Side-chain changes in a nanobody against a Butyricicoccus CinA family protein

A lysine one residue from the end of the target chain was the most distinctive feature of the site, ringed in the starting model by acidic, polar and hydrophobic nanobody side chains. The target was a CinA family protein from Butyricicoccus, possibly a single domain of it, and the site was largely helical. All structures and binding outcomes reported here were computed, and none was measured.

Target sequence: MTQPELEQQVARCLTQRGLTLSVAESCTGGLLSARITDVAGASKFYKGGACTYCNEIKQKILGVRAETLETYTAVSQQTAAEMAQGIARVYETDLGVGITGYAGPDGGEDGTPVGTIYIGLFWKGRTQVHKIVSPHGRSQARQDAADEALCMILHAIKE

Starting nanobody sequence: QVQLVESGGGLAKPGGSLRLSCVATGTIDFIIMMGWYRQAPGKDRELVAEIIIESFKFYADSVKGRFTISRDDAKNAVYLQMSDLKSEDTAVYYCNIFSLEEVDGEEELYDYWGQGTRVTVSS

Folding the sequences together gives this model.
């Protein structure tokens, strides 16, 4: 029995269901989009993504509210949710993912631990946000965030 | 033909523990996720726990901190360790496997269900 990689599972599920996806990234720097597009046929469901690395661009491109960034900062449940909603709106996709966090080497000035990452998933007018803490280095934190996003998609579309 | 075989149910006292097991027989092409649902008398079937990979597990609020799900892909098996059992955990527990199957060159999404294993928690 063969277990396909997460991005292959997402690609096959979304294509089978006729659903489309877009991705807004920050700390992952385009890693999730790169993993998705490594799958042959990704264009059947993946419309594209944006790496909105600073607050100004989160506002301009994704419509993340200034009040959200001021009140909760860029690394927050609220910002991840608005990134997910914003990318789905701009790219006109069924699902939108938003990722923001502290991949390292430093955490937040407020004491938020290194490796704290929020992943938002917008679908069917609702937004879910998961928080992970991956303290095992920048590269591993980015991979863990991408894995979490892919799993959130798989879990959501089963319903 | 795929069959899911649950075991480990039975009678427990409040505060007790049970371990549910589910093993798939036959060939499943690609397992995406495995889980446990339950149905109490007079109630709808509800999701209890689900696992995709070891780092991604879902639990219903009513069981968080008390139940633990795990999977063994070599055996096509999923387990539910139930601890600190309460009377409201009384239900028939159903194993579920969500998969991608290839039929005549086309992929289809399937839910496989077990027949259920009864868990009764009473004084």
């Amino acid at each position: 029995m063969t277990q396909p990689e997460l991005e292959q599972q997402v690609a096959r599920c979304l294509t089978q269901r006729g659903l489309t996806l877009s991705v807004a990234e920050s700390c992952t720097g385009g890693l999730l989009s790169a993993r998705i597009t490594d799958v042959a046929g990704a264009s059947k469901f993946y419309k594209g993504g944006a790496c909105t690395y600073c607050n100004e661009i989160k506002q301009k491109i994704l419509g993340v509210r200034a009040e959200t960034l001021e009140t909760y900062t860029a690394v927050s449940q609220q910002t991840a949710a608005e990134m997910a909603q914003g990318i789905a709106r701009v790219y006109e996709t069924d699902l939108g993912v938003g990722i923001t966090g502290y991949a390292g080497p430093d955490g937040g000035e407020d004491g938020t631990p290194v490796g704290t990452i929020y992943i938002g998933l917008f679908w069917k007018g609702r937004t879910q946000v998961h928080k992970i803490v991956s303290p095992h280095g920048r590269s591993q934190a980015r991979q863990d965030a991408a894995d979490e996003a892919l799993c959130m998609i798989l879990h959501a579309i089963k319903e | 033909q795929v069959q899911l075989v649950e075991s480990g149910g039975g009678l427990a006292k409040p505060g007790g523990s049970l371990r549910l097991s589910c093993v798939a027989t036959g060939t499943i092409d690609f397992i995406i996720m495995m889980g446990w649902y339950r149905q109490a008398p007079g109630k709808d079937r509800e999701l209890v726990a689900e696992i995709i990979i070891e780092s991604f597990k879902f639990y219903a609020d009513s069981v968080k901190g008390r139940f633990t799900i795990s999977r063994d892909d070599a055996k096509n098996a999923v387990y539910l360790q139930m601890s600190d059992l309460k009377s409201e955990d009384t239900a028939v527990y159903y194993c579920n496997i969500f998969s991608l199957e290839e039929v005549d060159g086309e992929e289809e999404l399937y839910d496989y269900w077990g027949q259920g294993t009864r868990v009764t928690v009473s004084s």

That lysine, target K158, followed C151, L154 and H155 along a helical surface covered largely by the binder's CDR2 loop. A second helical stretch of the target, carrying R12, C13, Q16 and R17, met CDR1 and CDR3. Each mutant was made from the best design so far and compared with it, and every change was in the binder.

1. M33S, in CDR1, left predicted affinity about the same and was not kept. The methionine had rested against target L154, H155 and K158, whereas the short, polar serine only grazed K158. Elsewhere, binder F30 picked up target Q9, and the backbone of binder I52 formed a hydrogen bond to target Q3. Either the methionine contributed little or these additions offset its loss.

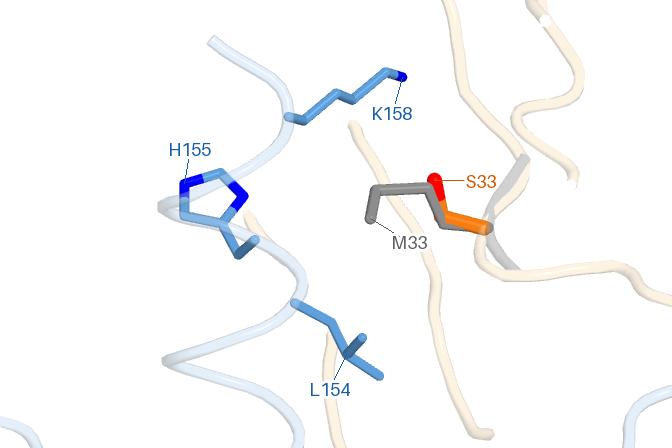
M33S beside target L154, H155 and K158, with the old side chain in gray, the new one in orange and target residues in blue. The close-ups each come from a single predicted structure, whose polar contacts are dashed; the description keeps to bonds found in a majority of the models.

2. D29E in CDR1 and E50A in CDR2 together ranked level with the best design so far, which stayed in place. Position 29 only skimmed the target's N-terminus with either acid. Binder E50 had made a hydrogen bond to target H155 and a salt bridge with K158, and alanine held no stable contact, while packing elsewhere showed both gains and losses. The glutamate therefore seemed dispensable, perhaps because a surface ion pair repays little more than the cost of shedding its water.

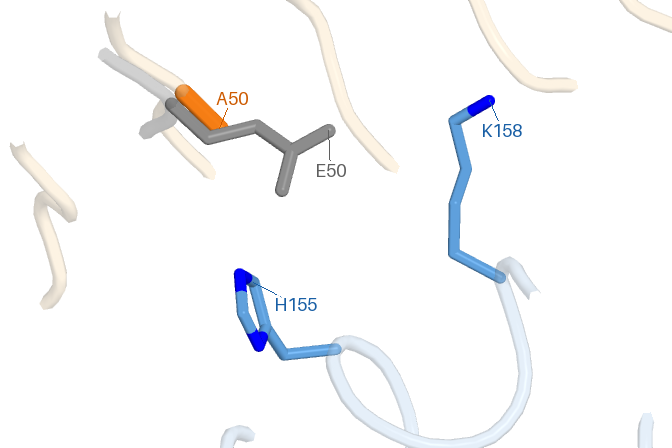
E50A with target H155 and K158.

3. I53T, in CDR2, was about as likely to bind as its parent, by the model, and was set aside. Isoleucine had packed against target L6 and C151, and threonine touched both only lightly. Threonine is also branched at the beta carbon, so a compact, uncharged residue of similar shape may have been sufficient here.

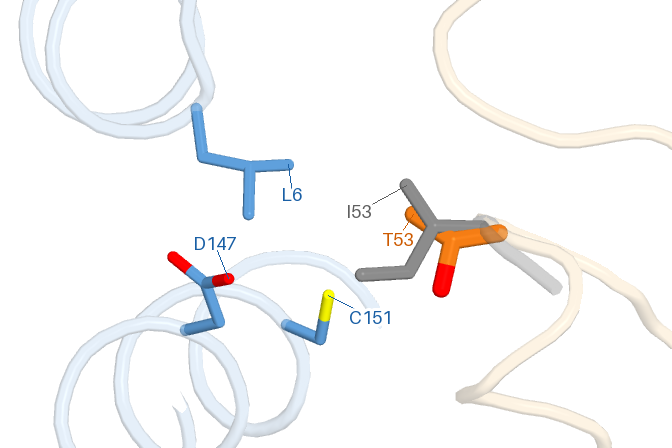
I53T near target L6, D147 and C151.

4. I53D combined with F56Q, both in CDR2, ranked far worse and was discarded. Binder F56 had spread across target H130, E148, C151, M152 and H155. In the altered pose, glutamine lay against target L6 and C151, which binder I53 had formerly covered, and the aspartate just brushed target Q3. Binder F30, I32 and I52 also lost some packing. Placing polar groups on a partly hydrophobic surface probably disturbed the fit, although the two changes could not be weighed separately.

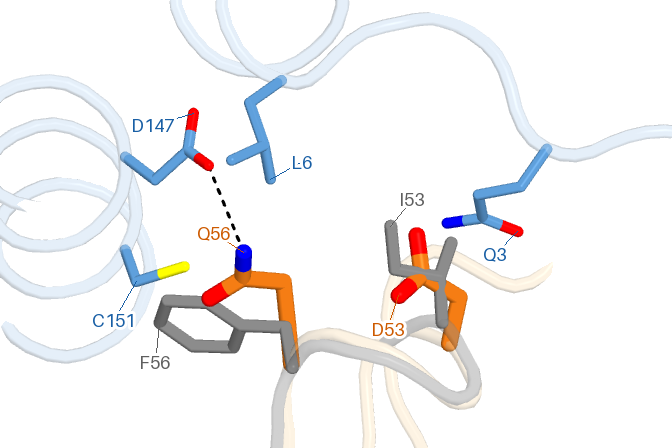
F56Q and I53D near target Q3, L6, D147 and C151, with the old binder laid onto the new pose.

5. With I52F and I53A in CDR2, predicted affinity was much lower, and neither change was retained. Phenylalanine kept the packing of binder I52 against target C151 and L154 but not H155, while alanine gave up target L6 and C151 for a faint contact with Q3. Binder F56 lost target H130 and M152 and gained D147, and the salt bridge from binder E50 to target K158 disappeared. A larger residue beside a smaller one may have reseated the loop.

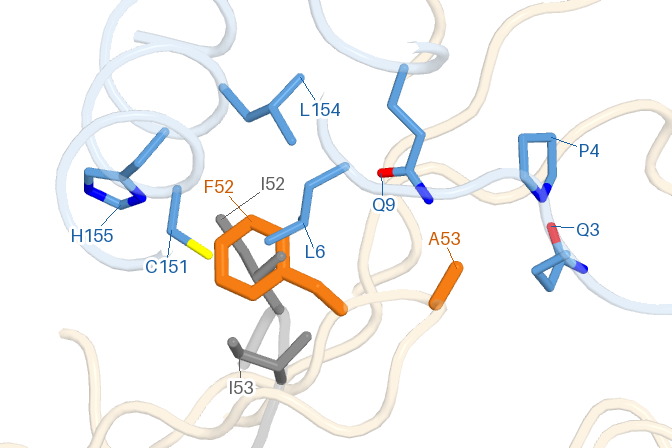
I52F and I53A among target Q3, L6, C151, L154 and H155.

6. I53W underperformed in silico and was dropped. Where isoleucine had fitted against target L6 and C151, tryptophan skirted Q3, P4, E5, L6 and Q9 without settling on any of them. Binder E50 gained packing on target H155 but lost its salt bridge with K158. Since threonine had been tolerated despite loose contacts, excess bulk was a likelier explanation than lost packing alone.

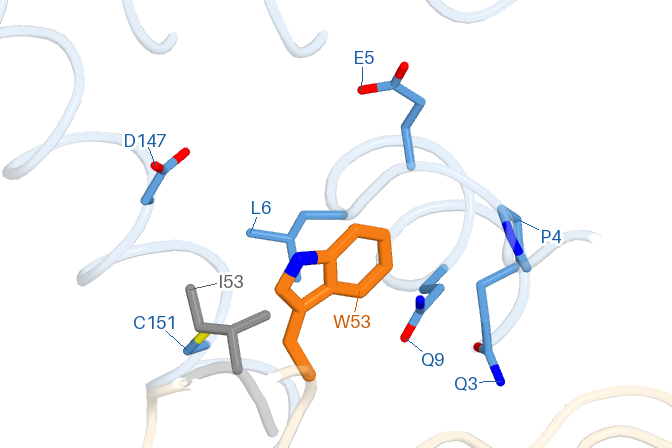
I53W alongside target Q3, P4, E5, L6, Q9 and C151.

7. I52V made no appreciable difference to the ranking, so isoleucine stayed. Valine, shorter by one carbon, still met target C151 but no longer reached L154 or H155. A small branched hydrophobic residue appeared to be enough at this CDR2 position.

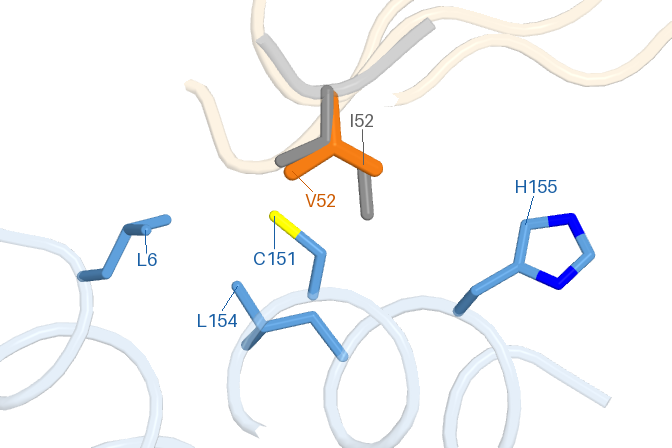
I52V with target L6, C151, L154 and H155.

8. E50K in CDR2, paired with L100V in CDR3, was less likely to bind, by the model, and was rejected. Valine lay against target R12 as leucine had. Lysine kept a hydrogen bond to target H155 and packed against it, but the salt bridge with target K158 was gone, as were the hydrogen bonds to K158 from binder Y37 and N96. Repulsion between the lysines was a plausible cause, although this mutant did not isolate it.

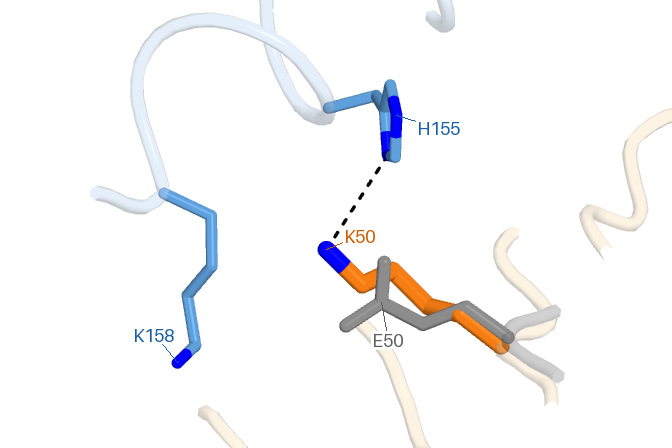
E50K next to target H155 and K158.

9. E50R together with I52W, both in CDR2, underperformed by a wide margin in silico and was not carried forward. The model could not place the nanobody reliably, so there were no new contacts to interpret. Positive charge near target K158 and crowding where binder I52 had met target C151, L154 and H155 were both possible reasons.

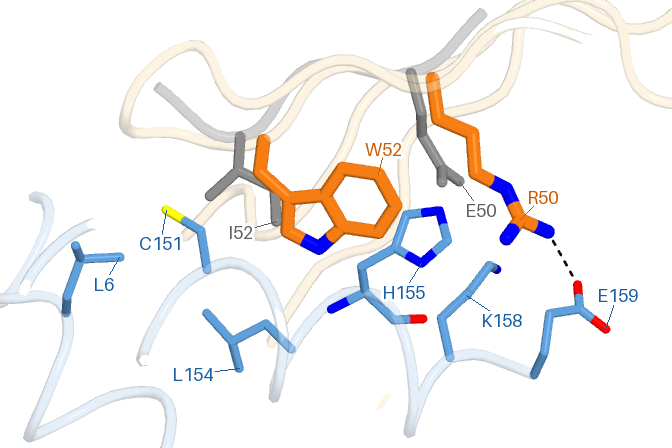
I52W and E50R with target C151, L154, H155 and K158.

10. For I32V, in CDR1, predicted affinity was essentially unchanged, and the best design so far stood. Isoleucine had bridged target C13 and L154, one from each helical stretch, while valine reached only L154. The contact with C13 from this position apparently mattered little.

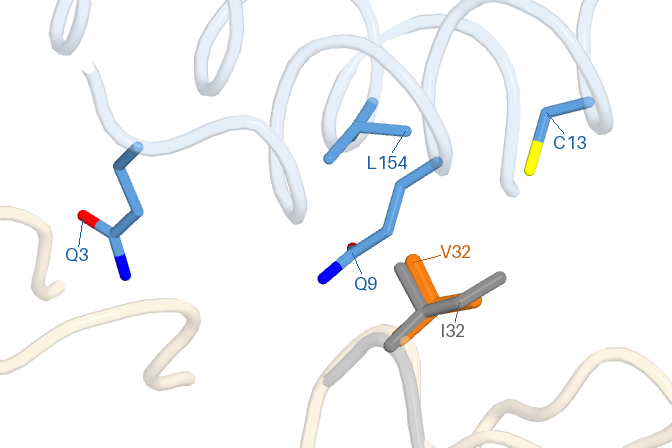
I32V near target Q3, Q9, C13 and L154.

11. F98W, in CDR3, outperformed its parent in silico and became the best design so far. Phenylalanine had lain against target K158, and tryptophan preserved that contact while extending to I157. Binder M33 meanwhile lost its packing on target L154. The broader indole ring probably covered more of the nonpolar surface formed by the target's isoleucine and the aliphatic stem of its lysine.

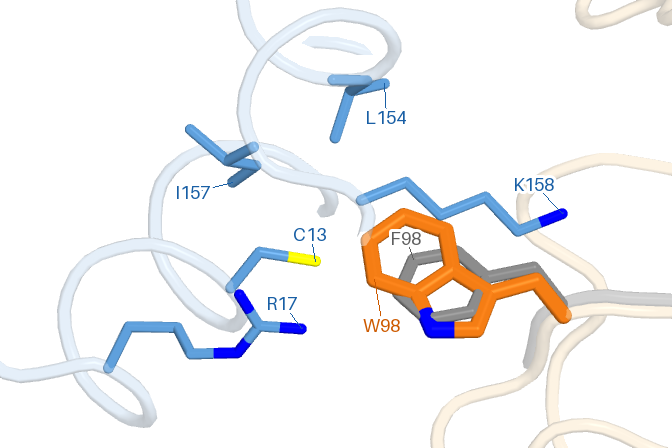
F98W with target C13, R17, L154, I157 and K158.

12. F58Y, made in CDR2 of the design now carrying W98, ranked about the same and was not adopted. Phenylalanine had packed against target H155, whereas tyrosine made only glancing contact with it. The added hydroxyl found no hydrogen-bond partner on the target, and the looser contact seemed to cost little.

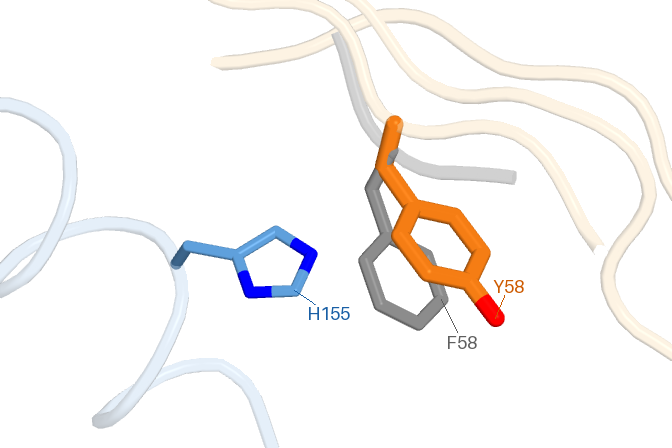
F58Y beside target H155.

13. E50K, this time alone, lowered predicted affinity, and glutamate was retained. Lysine again packed against and hydrogen-bonded to target H155, and it formed a salt bridge with target E159 in place of the glutamate's with K158. However, binder N96 again lost its hydrogen bond to target K158, and binder I32 lost target C13. Because alanine had been tolerated here in mutant 2, a long cationic side chain near K158 was a likelier cause than the missing acid.

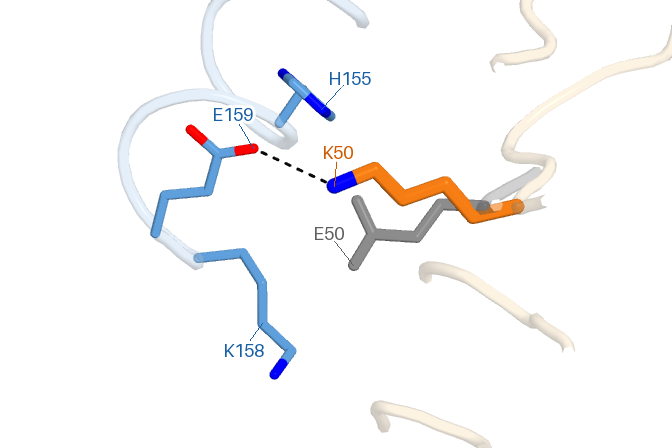
E50K with target H155, K158 and E159.

14. L109I, in CDR3, performed on a par with the best design so far in silico and was left out. Isoleucine maintained the leucine's packing against target Q16 and R17 and added C13. Target C13 also gained binder W98 while losing binder I32, and binder F30 shifted from target R12 to Q3. The isomer seemed to redistribute contacts without improving the overall fit.

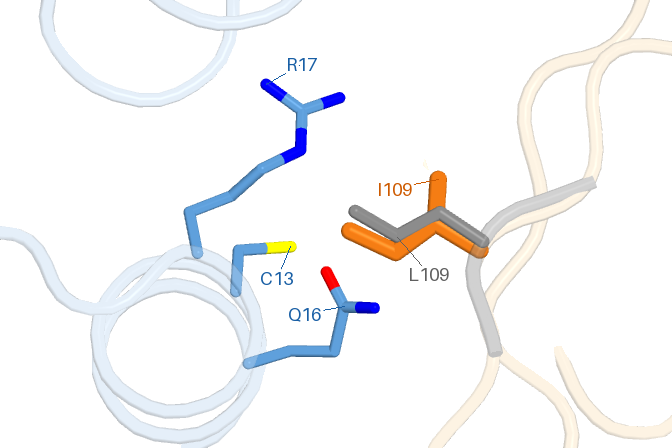
L109I near target C13, Q16 and R17.

15. F30V in CDR1 with E108G in CDR3 gave higher predicted affinity, and both changes were kept. Valine retained the phenylalanine's packing against target P4 and Q9 but not R12, which now formed a salt bridge with binder D29. Position 108 scarcely reached target Q16 before or after. Binder I32 lost target C13, and binder E50 lost its salt bridge with target K158. The smaller valine may have made room for the new ion pair, or glycine may have relaxed CDR3, but neither change was tested alone.

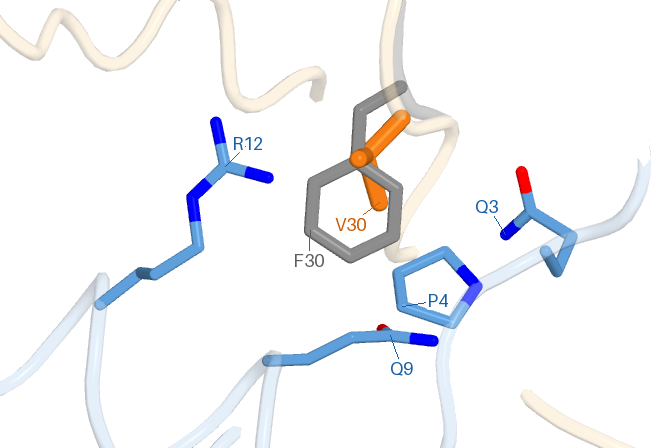
F30V with target Q3, P4, Q9 and R12.

The best design overall carried F30V, F98W and E108G. It ranked far better than the starting nanobody, and its interface was predicted with confidence.

Final nanobody sequence: QVQLVESGGGLAKPGGSLRLSCVATGTIDVIIMMGWYRQAPGKDRELVAEIIIESFKFYADSVKGRFTISRDDAKNAVYLQMSDLKSEDTAVYYCNIWSLEEVDGEEGLYDYWGQGTRVTVSS

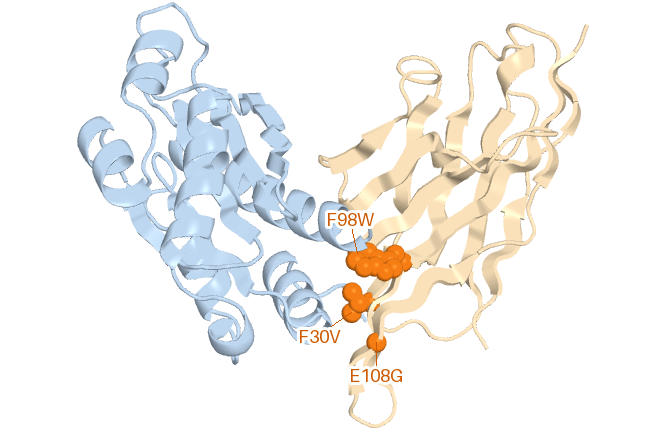
The whole final complex, with the target in pale blue, the binder in pale orange and side chains that differ from the start as orange spheres.

For this target, the predictions favored a binder that surrounded target K158 with both aromatic surface and polar partners. Tryptophan at binder position 98, spanning target I157 and K158, was the only change that raised predicted affinity on its own. Binder N96 and D111, which were never varied, supplied a hydrogen bond and a salt bridge to that lysine. Position 50 accepted glutamate or alanine, whereas every mutant with a positive residue there ranked worse, even when it gained a new salt bridge.

Around target L6, C151 and H155, the predictions favored compact, uncharged, branched side chains, namely isoleucine or valine at binder position 52 and isoleucine or threonine at 53. Beside them, the ring of binder F56 covered a broad patch, although its contribution was never isolated. Tryptophan at 53 was disfavored. Aromatic residues at 52, aspartate or alanine at 53 and glutamine at 56 also appeared best avoided, with the caveat that each was seen only in a double mutant.

On the target's N-terminal stretch, the predictions favored valine at binder position 30 in combination with glycine at 108. In that arrangement, the binder's acids D29 and E107 paired with target R12, while its leucines L100 and L109 covered target R12, C13, Q16 and R17. The changes tried at binder positions 32, 33, 58 and 109 altered contacts with little effect on predicted affinity, which suggested some freedom of choice there.